# Side-chain swaps in an antibody Fv against an ASCH domain-containing protein

The target was an ASCH domain-containing protein from the Parcubacteria group.

Target sequence: MKTLKFAHQFVPLIVSGEKTSTWRLFDDKNLKEGDELLLVDKETDENFAKAEIVSMKEKKLAEIEGADYEGHEMYKNKEKMYEALRGYYGKEAGPDTTVKIIKFRLFSK

Starting Fv, numbered sequentially along each chain: VH: EVQLVESGGGLIQPGGSLRLSCAASGLLVSEKGLSWVRQAPGKGLEWVSVILLDDRIYYADSVKGRFTISRDNSKNTLYLQMNSLRAEDTAVYYCARFAKGKSSWGQGTLVTVSS VL: DIQMTQSPSSLSASVGDRVTITCQASQDISNSLNWYQQKPGKAPKLLIYDADSLQTGVPSRFSGSGSGTDFTFTISSLQPEDIATYYCQQIYSIEVTFGQGTRLEIK

Predicted starting complex, target first:
């Protein structure tokens, strides 16, 4: 079971079904469709849910379009997207960076 | 388009019980966390309860032990069972969905708890 | 729980005035803050999400700013139809909370 960490502000959105997608740059976990996930609050290190990857695709950040935002937080424009992602990943993030667009489903009780 | 329609409000005496319903369309209650929020006459908004998509439930301290949130996936309906009602429970009750940029509210149903 | 302290509780302004409402969180909530407009007898209407993002269909005279604990909502040029009560809301925690509200009137 692979572990994914999320900023605390996303925890309520994930457990309420409002956030069903995560974008990952520089994937060091080799995330693939069908992987089982343990979801961890980055701030508290607490496990808050379990999930399954239901789809994954790769695009360059410059190629992100409307449909890629399904279940994911919106950015005002590409410049704001790059700014936000550089905050997470450093100055390397830019238009030519590959992103994994991962959709996941929480396990039902 | 998401629509949330509350019903079941009315006049009840203190100590009584009432069940509120929230019929949903444009979303599935099995796939989204849904909340109850109330507003006493002339007062602000107060969160009451939420049921999450994995069935975890949270309540405001003011209603714990008296109110029970639930849902019926086959009817696509959220419920709030209110027991041991008090005068301070008098409010318009909304069912609501909270998301970044996707806030949905019903029209509200009035509950009046009065002798 | 996260307490939201909203100021002022009421204010009165003229058409065309700049109006500012503030909201302070009891802890860092990042940008997980919404602003709502509520008119009498109606459910709240979302105006601003993520502290500074304008909801689709909301006039550009409405804006928000801030992050962490201190947030500001601004109407750049007050219009007659802006008479309402305004609320901030944090969605940083599962147990969401609202500010006490600001009742806005036109002189």

All structures and effects on binding were computed from models of the complex, and none was measured.

## Light Y92M

The swap light Y92M, in CDR-L3, underperformed the starting design by a wide margin in silico. The tyrosine had rested against target H8 and Q9 and hydrogen-bonded to target E43. With methionine, the complex could not be modelled reliably, perhaps because a flexible chain replaced a flat ring poorly. The starting design remained the incumbent.

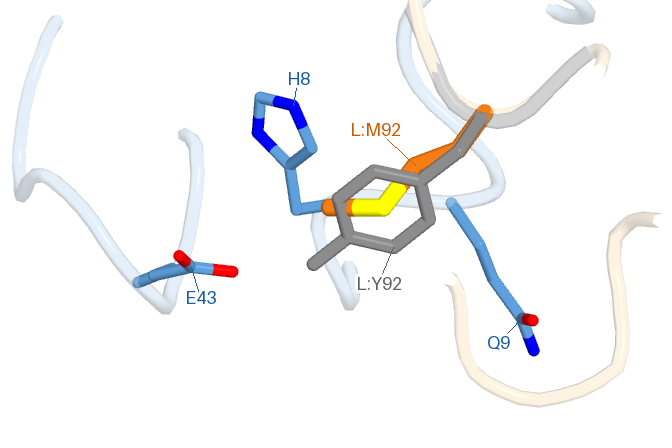
Light Y92M overlaid on the earlier pose, with the old side chain gray, the new one orange and target H8, Q9 and E43 blue. Only one of the repeated predictions is pictured each time, with dashes for its possible hydrogen bonds; the text goes by what most predictions agree on, which may be fewer bonds.

## Heavy G33A

Heavy G33A, in CDR-H1, had a positive predicted effect, and this candidate became the incumbent. Alanine kept the backbone hydrogen bond to target S16 and added packing against that residue, plausibly because its methyl group filled a small gap. Elsewhere, light D52 gained a salt bridge to target K76, while heavy L53 stopped packing against target V15.

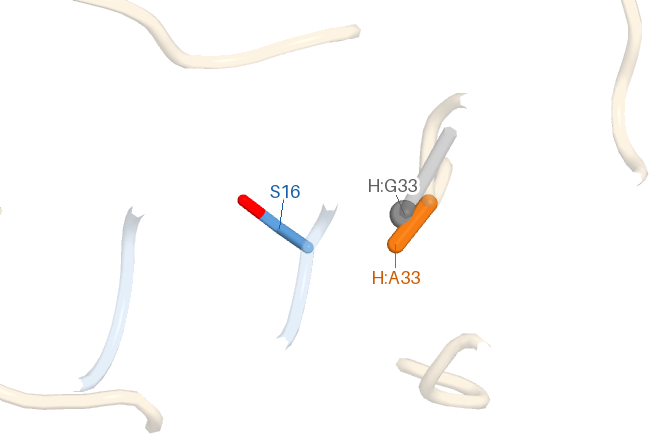
Heavy G33A beside target S16.

## Heavy L34I

Heavy L34I left the prediction essentially unchanged and was not retained. Neither leucine nor its isomer made a persistent target contact from this CDR-H1 position, consistent with the neutral result.

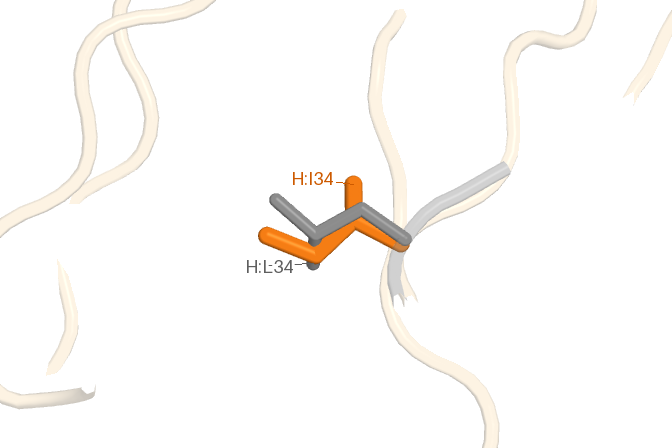
Heavy L34I, with no target residue near enough to draw.

## Light S53A

The candidate carrying light S53A, in CDR-L2, matched the incumbent in silico and was set aside. Serine had only grazed target K76, and alanine made no lasting contact. The salt bridge between light D52 and target K76 also disappeared, suggesting that it had contributed little.

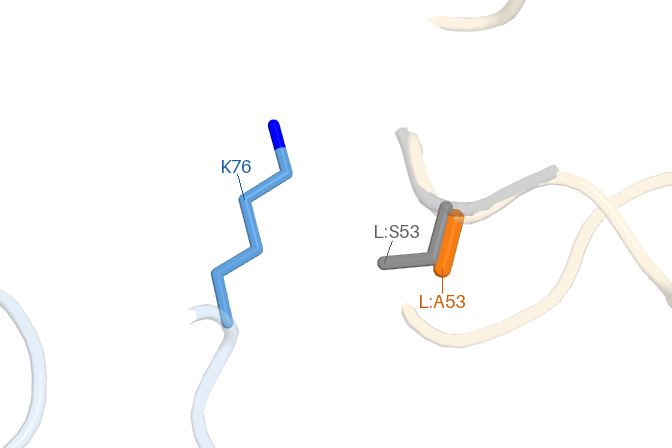
Light S53A near target K76.

## Heavy L53H

The predicted effect of heavy L53H, in CDR-H2, was negative, so leucine stayed. Leucine had packed against target S16 while its backbone hydrogen-bonded to that of target V15. Histidine lay against target S16, G17 and L106 but lost the bond. Its rigid, polar ring may have suited this helix end less well, despite the broader contact.

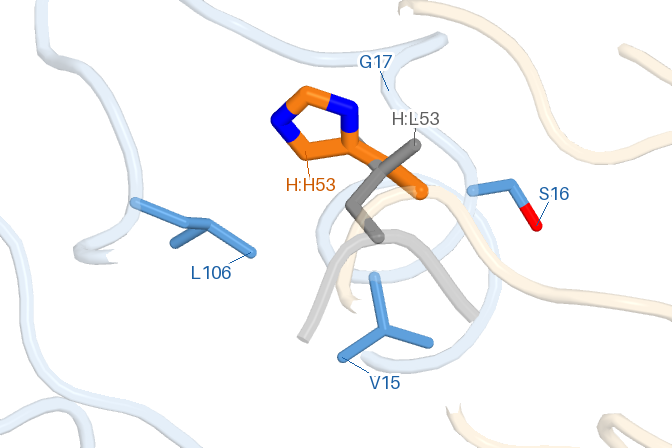
Heavy L53H with target V15, S16, G17 and L106.

## Heavy L53M/R56K and light N31K

Combining heavy L53M/R56K with light N31K had a strongly negative predicted effect, and all were discarded. In the incumbent, heavy L53 had engaged target V15 and S16, heavy R56 in CDR-H2 had hydrogen-bonded to the backbone of target F48, and light N31 in CDR-L1 had brushed target Q9. The candidate gave no dependable binding geometry, and no single swap could be blamed.

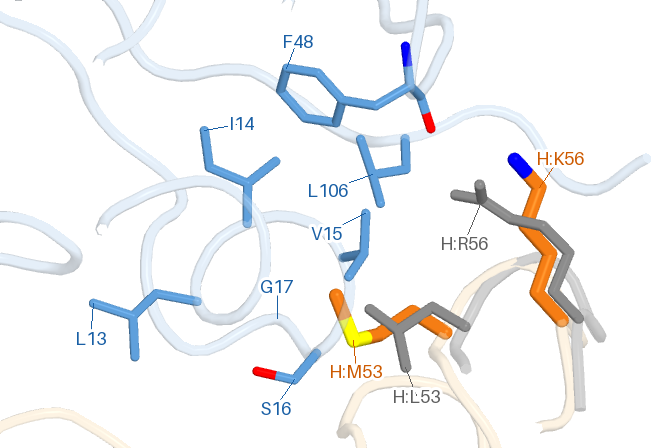
Heavy L53M/R56K overlaid on the earlier pose, with target L13 through G17, F48 and L106.

## Heavy L53N/A99Y and light S32A

Heavy L53N/A99Y with light S32A underperformed in silico, leaving the incumbent in place. Heavy N53 kept the backbone bond to target V15 but packed against target G17 instead of S16. In CDR-H3, heavy Y99 retained alanine's contact with target E18 and reached target L13, which heavy K100 released. Light A32, lacking a hydroxyl, lost a CDR-L1 hydrogen bond to target Q9. The losses may have outweighed the added packing, although their separate costs were unresolved.

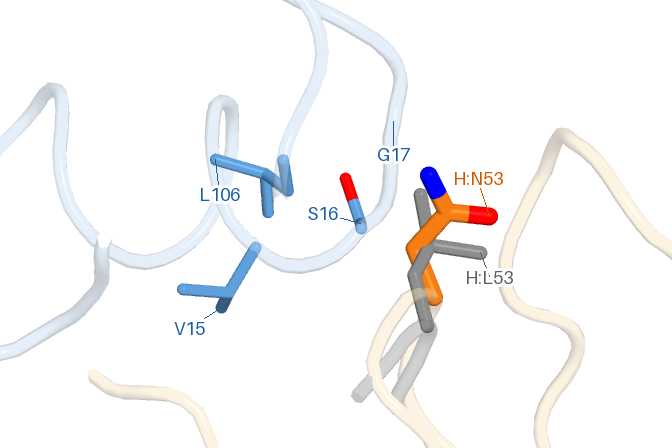
Heavy L53N with target V15, S16, G17 and L106.

## Heavy L52Y

With heavy L52Y in CDR-H2, the predicted effect was large and negative, and the swap was dropped. Leucine had sat against target V15. Tyrosine touched both target V15 and S16, but light I94 lost its contact with that valine. The bulky ring probably crowded a spot that the two chains had shared.

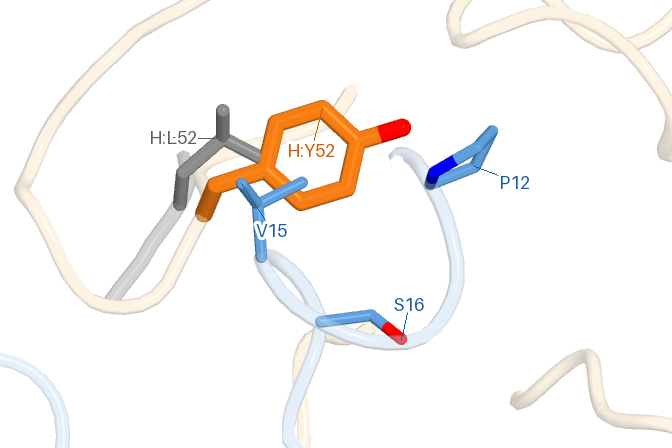
Heavy L52Y with target P12, V15 and S16.

## Heavy L52A/D54G/K100Q

Heavy L52A/D54G/K100Q performed on a par with the incumbent in silico and was not adopted. Heavy A52 scarcely reached target V15 and light I94 withdrew from it, while heavy L53 and R56 closed against it. Heavy G54, like the aspartate, only skimmed the target's C-terminal end. Heavy Q100 traded lysine's contact with target L13 for packing against target E73 and a hydrogen bond to the backbone of target M74. Gains and losses may have cancelled.

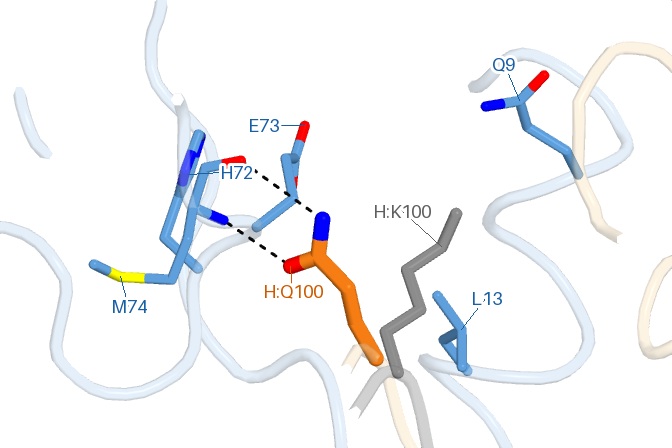
Heavy K100Q with target Q9, L13, H72, E73 and M74.

## Heavy D54L/K100L

Heavy D54L/K100L outperformed the incumbent in silico and replaced it. In CDR-H2, heavy L54 settled against target F107 and S108, where aspartate had made only glancing contact. In CDR-H3, heavy L100 kept lysine's contact with target L13 and extended to target E18, K19, H72 and E73. Light N31 also gained a hydrogen bond to target Q9.

Leucine is easier to bury than a charged residue and can pack against the carbon portions of polar side chains. That may have helped at either site, but neither swap was tested alone.

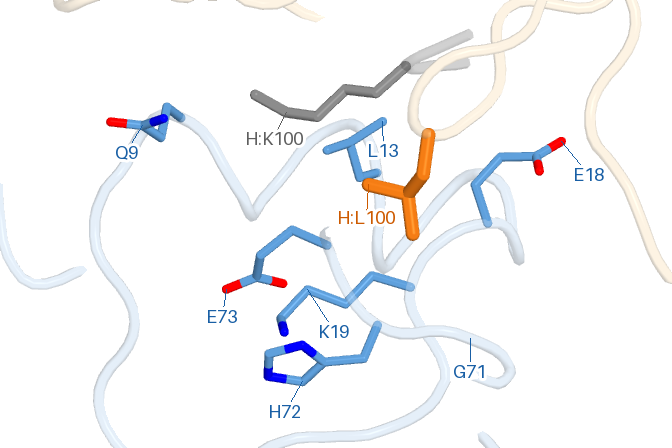
Heavy K100L with target Q9, L13, E18, K19 and G71 through E73.

## Light E95R

The predicted effect of light E95R was neutral, and glutamate was kept. Neither residue held a contact with the target from this CDR-L3 position, which probably explained why even a charge reversal mattered so little.

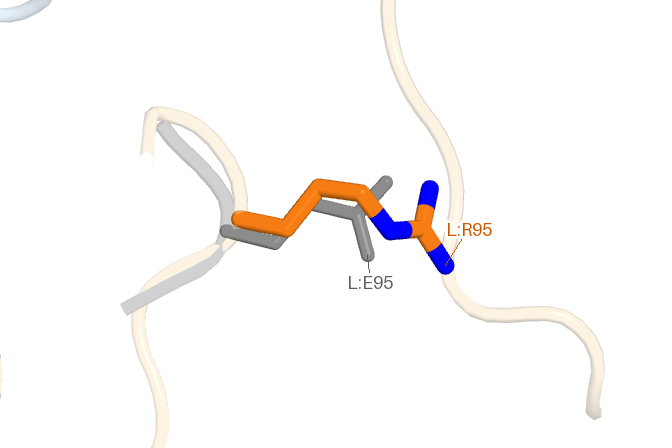
Light E95R, with no target residue within drawing range.

## Heavy L53W/F98P

Heavy L53W/F98P greatly underperformed in silico and was rejected. Tryptophan preserved the backbone bond to target V15 but lay against target R105 and L106, whereas the incumbent's leucine covered target V15, S16, G17 and L106. In CDR-H3, heavy F98 had lightly touched target L13 and E18, and proline grazed only the latter. Heavy A99 lost its packing with target E18, as did light I94 with target V15. The indole's bulk, proline's constraint on the loop, or both could have been responsible.

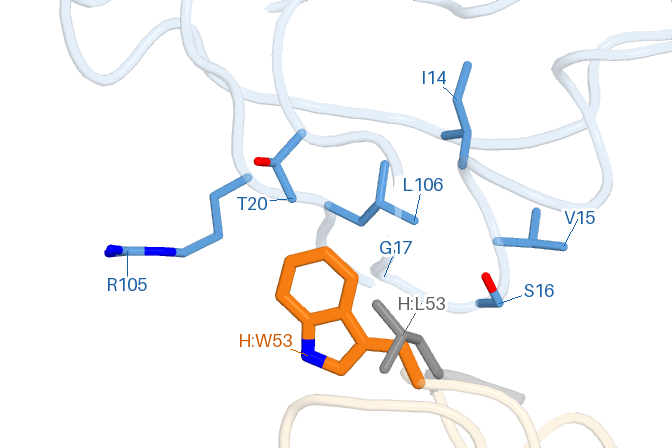
Heavy L53W with target I14 through G17, T20, R105 and L106.

## Heavy A33G/K102N and light I91L

For heavy A33G/K102N with light I91L, the predicted effect was positive, and all were carried forward. The restored heavy G33 kept its backbone bond to target S16 but gave up packing there, which heavy L52 now supplied. Heavy N102 in CDR-H3, like the lysine, had no stable target contact. Light L91 in CDR-L3 brushed target Q9 as well as P12, which isoleucine had also grazed. These modest changes did not clearly explain the gain, but alanine appeared dispensable in this setting.

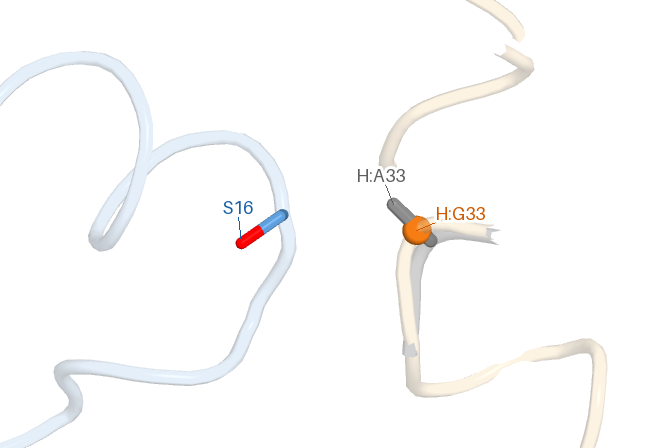
Heavy A33G beside target S16.

## Heavy L53Y and light Y92G

Pairing heavy L53Y with light Y92G gave a candidate that underperformed severely in silico, and the incumbent stood. Heavy Y53 retained the backbone bond and contacts with target G17 and L106 but no longer packed against target V15 or S16. Light G92 gave up the ring's packing and the bond to target E43, merely skimming target H8 and P12. Light S30 gained packing against target Q9, but light N31 lost its bond there and heavy A99 left target E18. Either swap could have driven the decline.

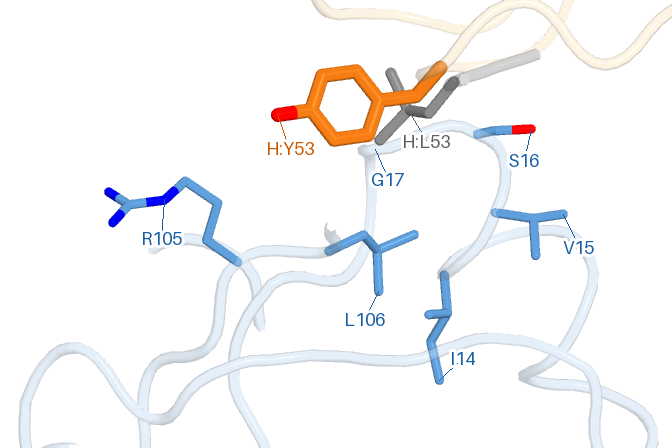
Heavy L53Y with target I14 through G17, R105 and L106.

## Light Y92F

Light Y92F was level with the incumbent in silico and did not displace it. Phenylalanine preserved the packing against target H8 and Q9 without the hydrogen bond to target E43. Set beside the methionine result, this suggested that the aromatic ring mattered more than the hydroxyl.

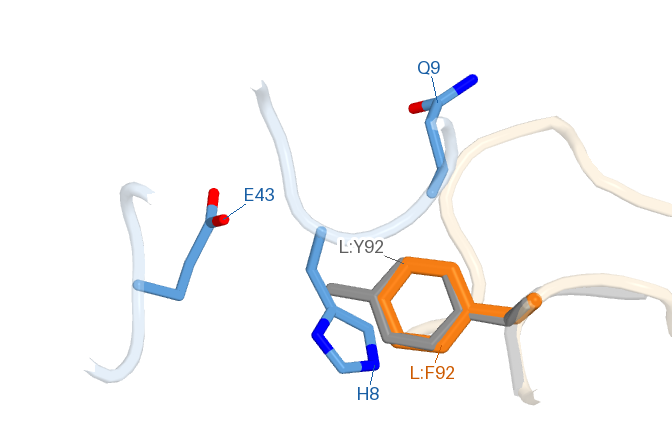
Light Y92F with target H8, Q9 and E43.

## Heavy D54L/K100L/K102N and light I91L

The best design overall carried heavy D54L/K100L/K102N and light I91L, with heavy position 33 back at glycine. It far outperformed the starting Fv in silico, and its interface was predicted with confidence.

Final sequence: VH: EVQLVESGGGLIQPGGSLRLSCAASGLLVSEKGLSWVRQAPGKGLEWVSVILLLDRIYYADSVKGRFTISRDNSKNTLYLQMNSLRAEDTAVYYCARFALGNSSWGQGTLVTVSS VL: DIQMTQSPSSLSASVGDRVTITCQASQDISNSLNWYQQKPGKAPKLLIYDADSLQTGVPSRFSGSGSGTDFTFTISSLQPEDIATYYCQQLYSIEVTFGQGTRLEIK

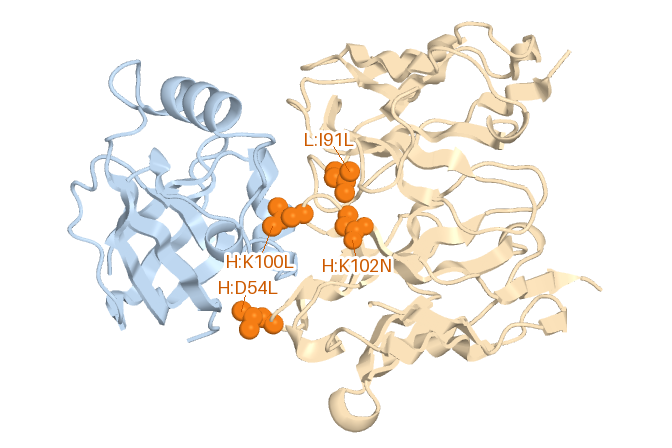
The final complex, with the target pale blue, the binder pale orange and side chains that differ from the start as orange spheres.

The predictions favored a binder that gripped the target's helical stretch from H8 to S16 and the following loop. Heavy G33 and L53 bonded backbone to backbone with target S16 and V15, and heavy K32 and R56 bonded to the backbones of target G17 and F48. Heavy R97 formed a salt bridge with target E18, light S30 and N31 bonded to target Q9, and light I94 covered target P12 and V15, although none of these four was varied alone.

The preferred side chains were an aromatic ring at light 92, leucine at heavy 52 and 53 and, as a pair, leucines in place of charges at heavy 54 and 100. Both glycine and alanine fitted at heavy 33. The models argued against removing the ring at light 92 or introducing one at heavy 52 or 53, though only histidine was tested alone at the latter. Single swaps with little or no target contact offered no predicted gain.